A tyrosine on one strand of the target, a DUF1579 domain-containing protein from Legionella, lies between a hydrophobic patch and a glutamate. The binder, a nanobody, is modelled with its CDR2 against this tyrosine. All structures and binding outcomes here come from computation, not experiment.

Target sequence: MIRFLFAAQMLMCLINNVSALPWYHQSYKIQKSLSHTIAKPQAQQLNFSGIWEGECDNNPAVDITIKQDGTQFRISYGFMEEQYELGEIKSNSSSNSNETKLNTTTVRWSNDYSALIFINTDFFVNQAGSLNVFFSKVTMTLMGSQLLIKGHYYHSDGSIDDVNEDVISCVYHHK

Starting binder: EVQLVESGGGLVQAGGSLRLSCVASGISSSIYNAAWYRQPPGNERDWVATIRGFLPSYADSVKGRFTVSRDNAKNTLYLQMNSLEPEDTATYYCWDFDRRIWGQGTLVTVSS

The predicted pose of the binder on its target:
Amino acid sequence: MIRFLFAAQMLMCLINNVSALPWYHQSYKIQKSLSHTIAKPQAQQLNFSGIWEGECDNNPAVDITIKQDGTQFRISYGFMEEQYELGEIKSNSSSNSNETKLNTTTVRWSNDYSALIFINTDFFVNQAGSLNVFFSKVTMTLMGSQLLIKGHYYHSDGSIDDVNEDVISCVYHHK
Amino acid sequence: EVQLVESGGGLVQAGGSLRLSCVASGISSSIYNAAWYRQPPGNERDWVATIRGFLPSYADSVKGRFTVSRDNAKNTLYLQMNSLEPEDTATYYCWDFDRRIWGQGTLVTVSS
């Protein structure tokens, strides 16, 4: 009984919902970490620019072309081109009669400026209110003359029992 | 109303090439995380290739012969298949990871 009351009290703190909502109390914990993210511009030592050929998980990869100029980062592959402003957060939404998508994308340096980190989050909601969630973290580094890219991809329908992870590792060389 | 429709399948001789397309309709945003699977006659559906953003990956059996790509302006995923072998005979399906939907499939038959 006492063991249950202890668990119930911890659950009540969670049921009070204020601590369970991610947008809830932004405040003091987020504010303390803010000083680490308000970085003075530093001279970027790593430049990923180049035409790269390589493989992912020992499979041939499509060539990628990177153009990095200051905070502008462009990556081209096949018929595709993506452009990022390093350190910015872009949010987009789209909707039609079948679905709504919310997307957040950012590309930023690691704290020691040794890597670029690509963060992407997608929320898909269909008309019935079913949720599909996608998270990705892609890390890009240079090791000598090699470009190393590692991607972590997570999918969920929002339930704790339906979380899928996939990992892709790529090694590229100058073409 | 969201649909994926594969096309480009057909009969081809060994050593030949085909390009499969997967066109998405009813979507509010482009295909970004997708894969190709194939189902040989009388067998289970096997993974062929995945593209996640700009990162592709391939099954060992298709390395160096197949290339996955996409064109967001056309809402289309592609599978370029070169140096086809009789063992590549299968119905090919596209899969959208974000939406968790399959296409209806397109048949590829490779004759010796």

Numbering is sequential along each chain, with no antibody scheme. Each design makes one swap in the reference, the best binder so far.

## Design 1: Asp98Tyr

Binder Asp98, in CDR3, rests against target Phe124, near the like charge of Asp122. What Asp98Tyr produces is much weaker predicted binding. No reliable pose emerges. Removing a repulsion might seem helpful, but the ring may be too bulky here.

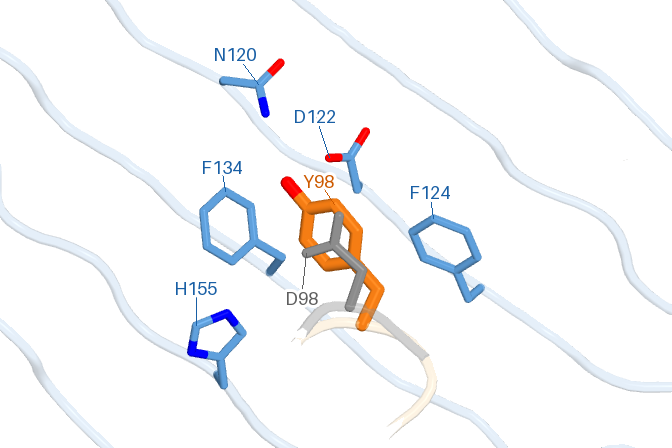
Asp98Tyr laid onto the reference pose near target Asp122 and Phe124, with the old side chain gray, the new one orange and target residues blue. Each close-up shows one of several predicted models, with close polar atoms joined by dashes; only those that persist from model to model count as bonds in the text.

## Design 2: Phe97Tyr

Binder Phe97, also in CDR3, only grazes target His155. Phe97Tyr makes predicted binding no different to speak of. The tyrosine settles against His155 and binder Leu55 gains target Tyr153, but these contacts apparently add little. Phe97 stays.

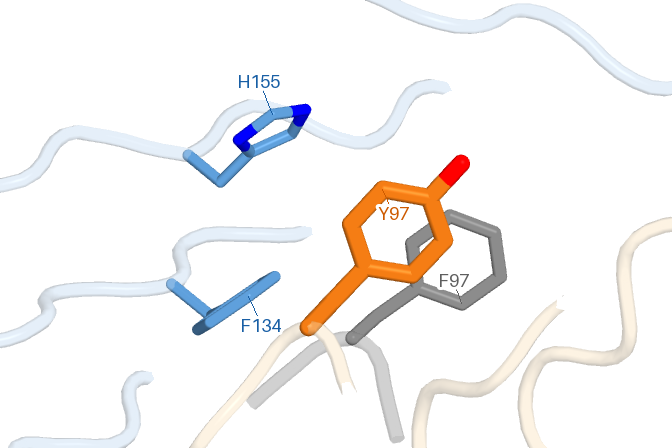
Phe97Tyr beside target Phe134 and His155.

## Design 3: Ile27Arg

Binder Ile27, in CDR1, hydrogen-bonds through its backbone to target Asn96. The predicted verdict on Ile27Arg is sharply worsened binding. The variant cannot be placed with confidence. Since the original bond needs no particular side chain, the long, charged arginine may act by unsettling the loop.

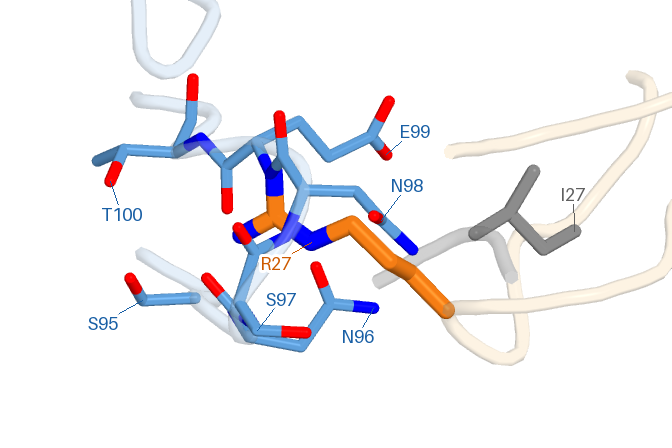
Ile27Arg laid onto the reference pose near target Asn96 and Glu99.

## Design 4: Arg99Thr

Binder Arg99, in CDR3, forms a salt bridge with target Glu99 and lies against Phe124. With Arg99Thr, modelled binding is severely compromised. No dependable pose results, plausibly because threonine has neither the charge for the bridge nor the reach for the ring.

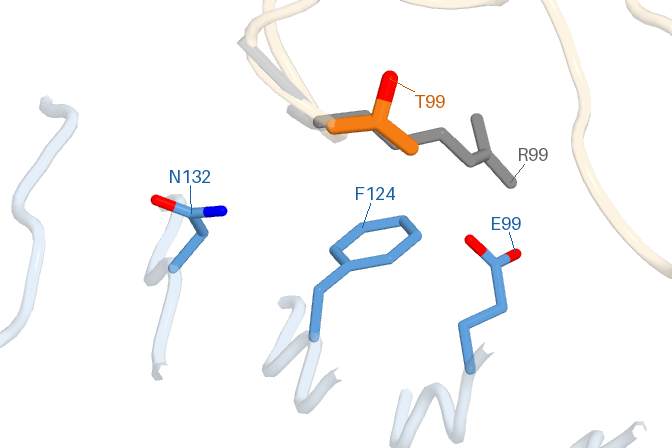
Arg99Thr laid onto the reference pose near target Glu99 and Phe124.

## Design 5: Asn33Leu

Binder Asn33, in CDR1, contacts target Phe134. Under Asn33Leu, predicted affinity moves downward. The pose is uncertain, so contacts cannot explain why a hydrophobic residue fares worse beside an aromatic ring.

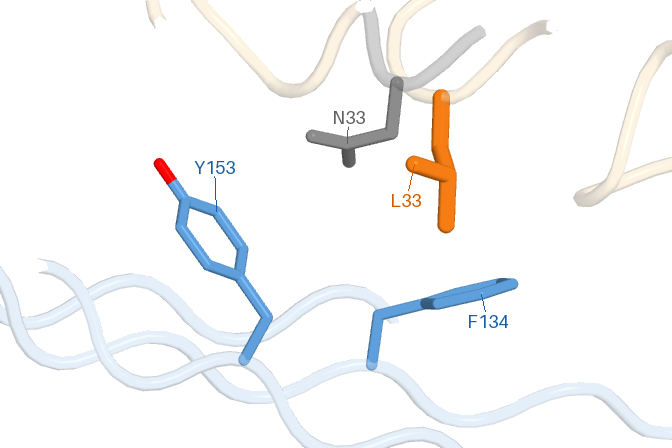
Asn33Leu beside target Phe134 and Tyr153.

## Design 6: Ser28Tyr

Binder Ser28, in CDR1, hydrogen-bonds to target Ser94 and Glu99 through both backbone and side chain, and nestles against Ser95 and Asn96. Set against the reference, Ser28Tyr is far inferior in predicted binding. No convincing pose is found. This snug polar niche probably holds a small hydroxyl but not a ring.

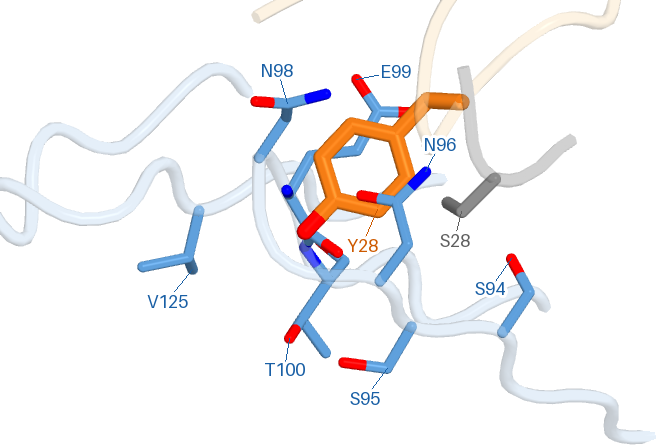
Ser28Tyr laid onto the reference pose near target Ser94, Asn96 and Glu99.

## Design 7: Tyr32Lys

Binder Tyr32, in CDR1, hydrogen-bonds to target Glu82. Tyr32Lys produces weaker predicted binding and leaves the pose in doubt. Lysine could in principle pair with the glutamate, but its flexible chain may be a poor substitute for a rigid ring that holds a hydroxyl in place.

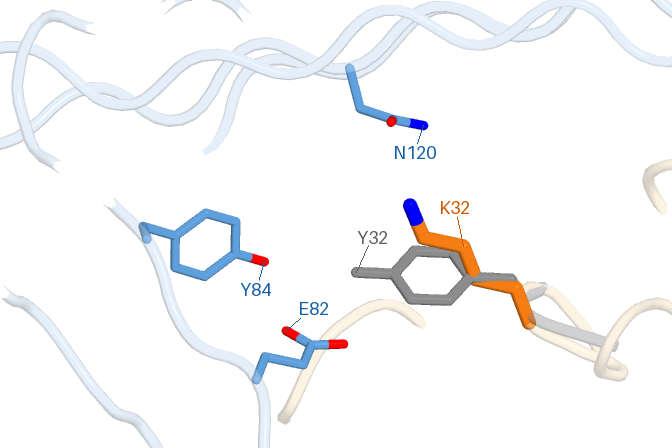
Tyr32Lys laid onto the reference pose near target Glu82 and Tyr84.

## Design 8: Tyr58Ser

Binder Tyr58, in CDR2, lies against target Asn59 and Pro60, with a backbone hydrogen bond to Asn59. Tyr58Ser makes predicted binding stronger and is carried into the reference. Serine keeps only a contact with Asn59. The contacts do not explain the gain, though less bulk may let this target loop sit more comfortably.

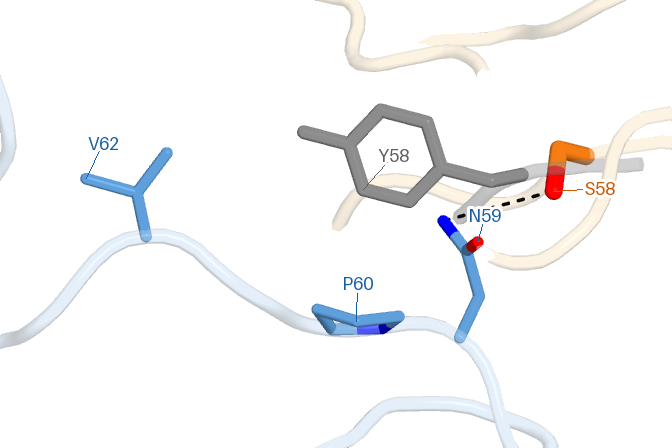
Tyr58Ser beside target Asn59, Pro60 and Val62.

## Design 9: Ile27Leu

Binder Ile27 offers target Asn96 a backbone hydrogen bond. The verdict on Ile27Leu is that predicted binding holds about steady. The bond survives. Elsewhere, binder Tyr32 and Phe54 gain packing with target Glu82 and Val138 respectively, while binder Asp98 loses a backbone bond to target Asn132. Given the arginine result, an aliphatic side chain seems to suit this loop position. Ile27 stays.

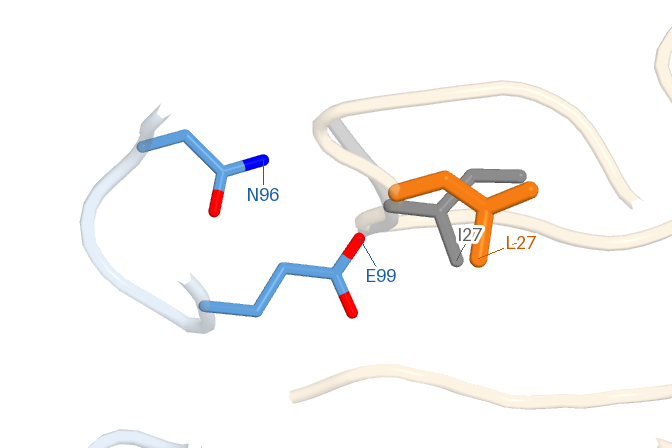
Ile27Leu beside target Asn96 and Glu99.

## Design 10: Pro56Ala

Binder Pro56, in CDR2, touches target Ala61. With Pro56Ala, binding is expected to be greatly improved, and this design becomes the reference. Alanine packs against target Val62 and forms a backbone-to-backbone hydrogen bond with it. Proline has no amide hydrogen to donate, so freeing the backbone is the likely cause. Nearby, binder Trp47 and Ser57 reach target Asn59 and Ala61 respectively, while binder Leu55 leaves target Val138 and Ile168.

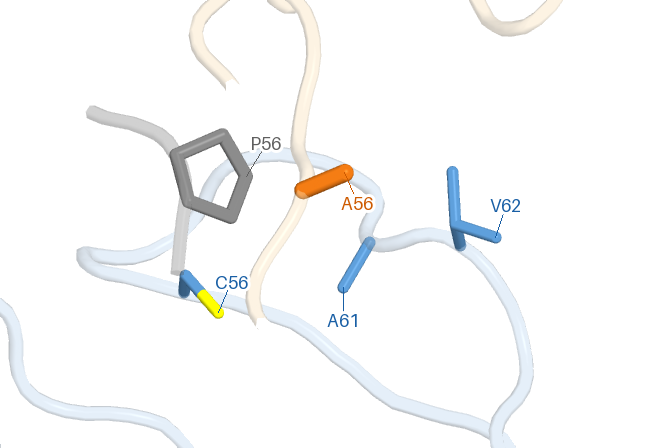
Pro56Ala beside target Cys56, Ala61 and Val62.

## Design 11: Leu55Val

Binder Leu55, in CDR2, sits against target Ile149 and Cys170. Under Leu55Val, predicted affinity hardly moves. Valine contacts target Ile168 instead, binder Phe54 gains target Val138, and binder Arg70 loses its salt bridge to target Glu82. The hydrophobic surface seems broad enough for either side chain. Leu55 stays.

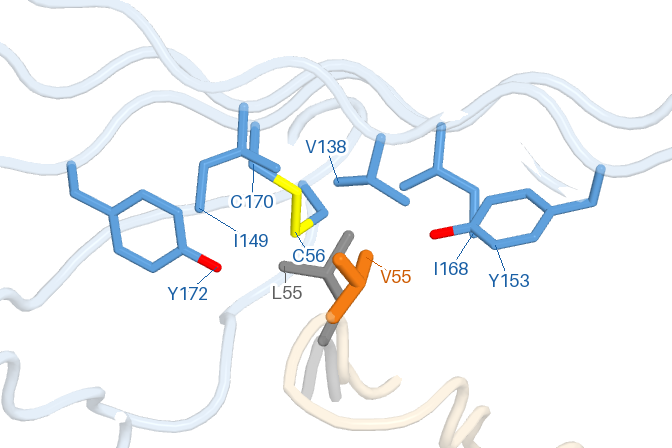
Leu55Val among target Ile149, Ile168 and Cys170.

## Design 12: Phe54Ile

Binder Phe54, in CDR2, fills a pocket of target Ile75, Tyr77, Phe118, Met140 and Ile149. Against the reference, Phe54Ile is inferior in modelled binding. Isoleucine keeps Ile75 and Phe118 and adds Val138 and a backbone bond to Tyr77, but no longer packs against Tyr77, Met140 or Ile149. It is probably too short to span the pocket.

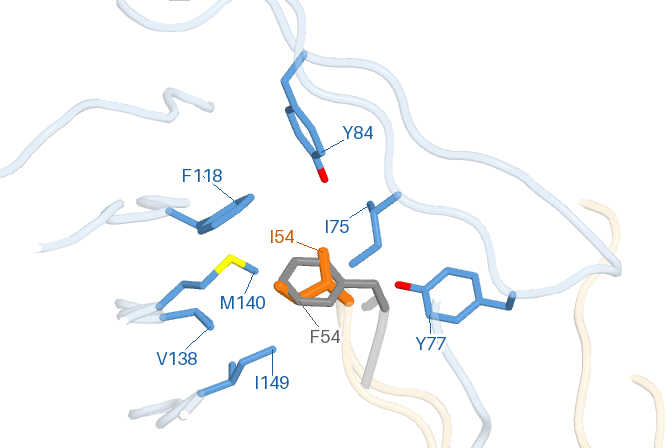
Phe54Ile among target Ile75, Tyr77, Phe118, Met140 and Ile149.

## Design 13: Gly53Ile

Binder Gly53, in CDR2, just brushes target Tyr77. What Gly53Ile produces is weaker predicted binding. Isoleucine skims several target residues, including Tyr77, Glu82 and Tyr84, without seating firmly. Binder Tyr32 loses target Glu82, and binder Phe54 trades target Ile149 for Tyr84 and Val138. The added bulk appears to displace its neighbors.

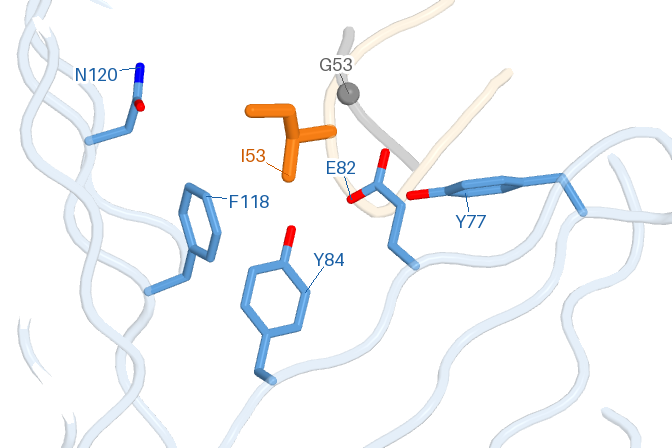
Gly53Ile beside target Tyr77, Glu82 and Tyr84.

## Design 14: Phe54Tyr

Binder Phe54 occupies the hydrophobic pocket, reaching target Phe118 and Met140. Phe54Tyr makes predicted binding weaker. Tyrosine keeps target Ile75, Tyr77 and Ile149 but loses Phe118 and Met140, and binder Ser57 leaves target Ala61. The hydroxyl probably fits poorly in these nonpolar surroundings. Together with the isoleucine result, this suggests that shape and polarity both matter.

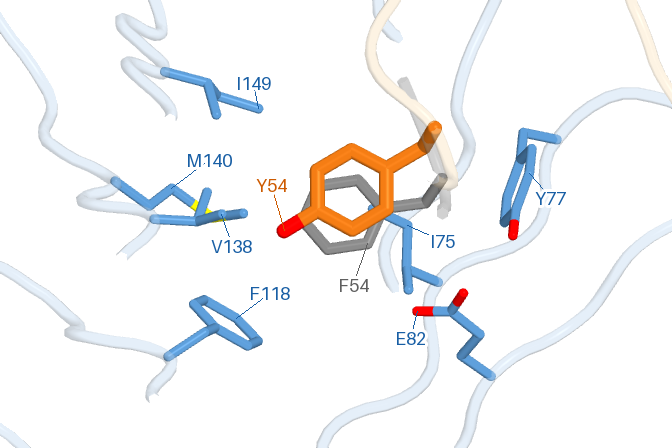
Phe54Tyr among target Ile75, Tyr77, Phe118, Met140 and Ile149.

## Design 15: Ala56Ile

Binder Ala56 packs against target Val62 and shares a backbone hydrogen bond with it. The predicted verdict on Ala56Ile is improved binding, and the swap is kept. Isoleucine preserves both contacts and also reaches target Tyr77, probably adding hydrophobic burial to the backbone pairing. Elsewhere, binder Ser29 gains a hydrogen bond to target Lys101, and binder Asn72 leaves target Met80.

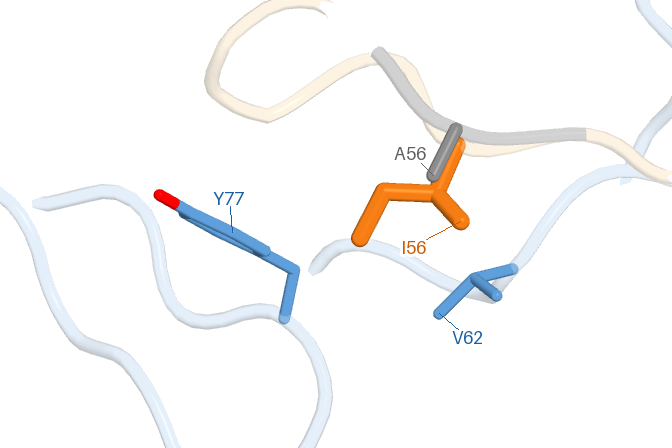
Ala56Ile beside target Val62 and Tyr77.

## What the target wants

The best design carries Pro56Ile+Tyr58Ser relative to the start. Its predicted binding is far stronger, and its interface is modelled with confidence.

Final binder: EVQLVESGGGLVQAGGSLRLSCVASGISSSIYNAAWYRQPPGNERDWVATIRGFLISSADSVKGRFTVSRDNAKNTLYLQMNSLEPEDTATYYCWDFDRRIWGQGTLVTVSS

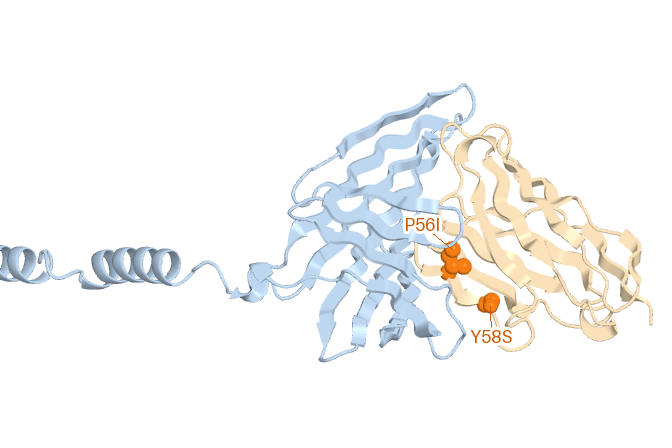
The final complex, with the target pale blue, the binder pale orange and the side chains that differ from the start as orange spheres.

In CDR2, the predictions favor phenylalanine at binder position 54 for the pocket beside target Tyr77, flanked by glycine at 53 and leucine or valine at 55. Position 56 does best with a free backbone amide to pair with target Val62 and a hydrophobic side chain that reaches Tyr77. At 58, small serine is preferred over tyrosine.

Elsewhere they favor keeping the binder's polar anchors: Ser28 for target Ser94 and Glu99, Tyr32 for target Glu82, and Arg99 for target Glu99 and Phe124. Isoleucine or leucine suits binder position 27.

In the binder, they argue against proline at 56, added bulk at 28, 53 or 98, lysine at 32, arginine at 27, leucine at 33, threonine at 99, and isoleucine or tyrosine at 54.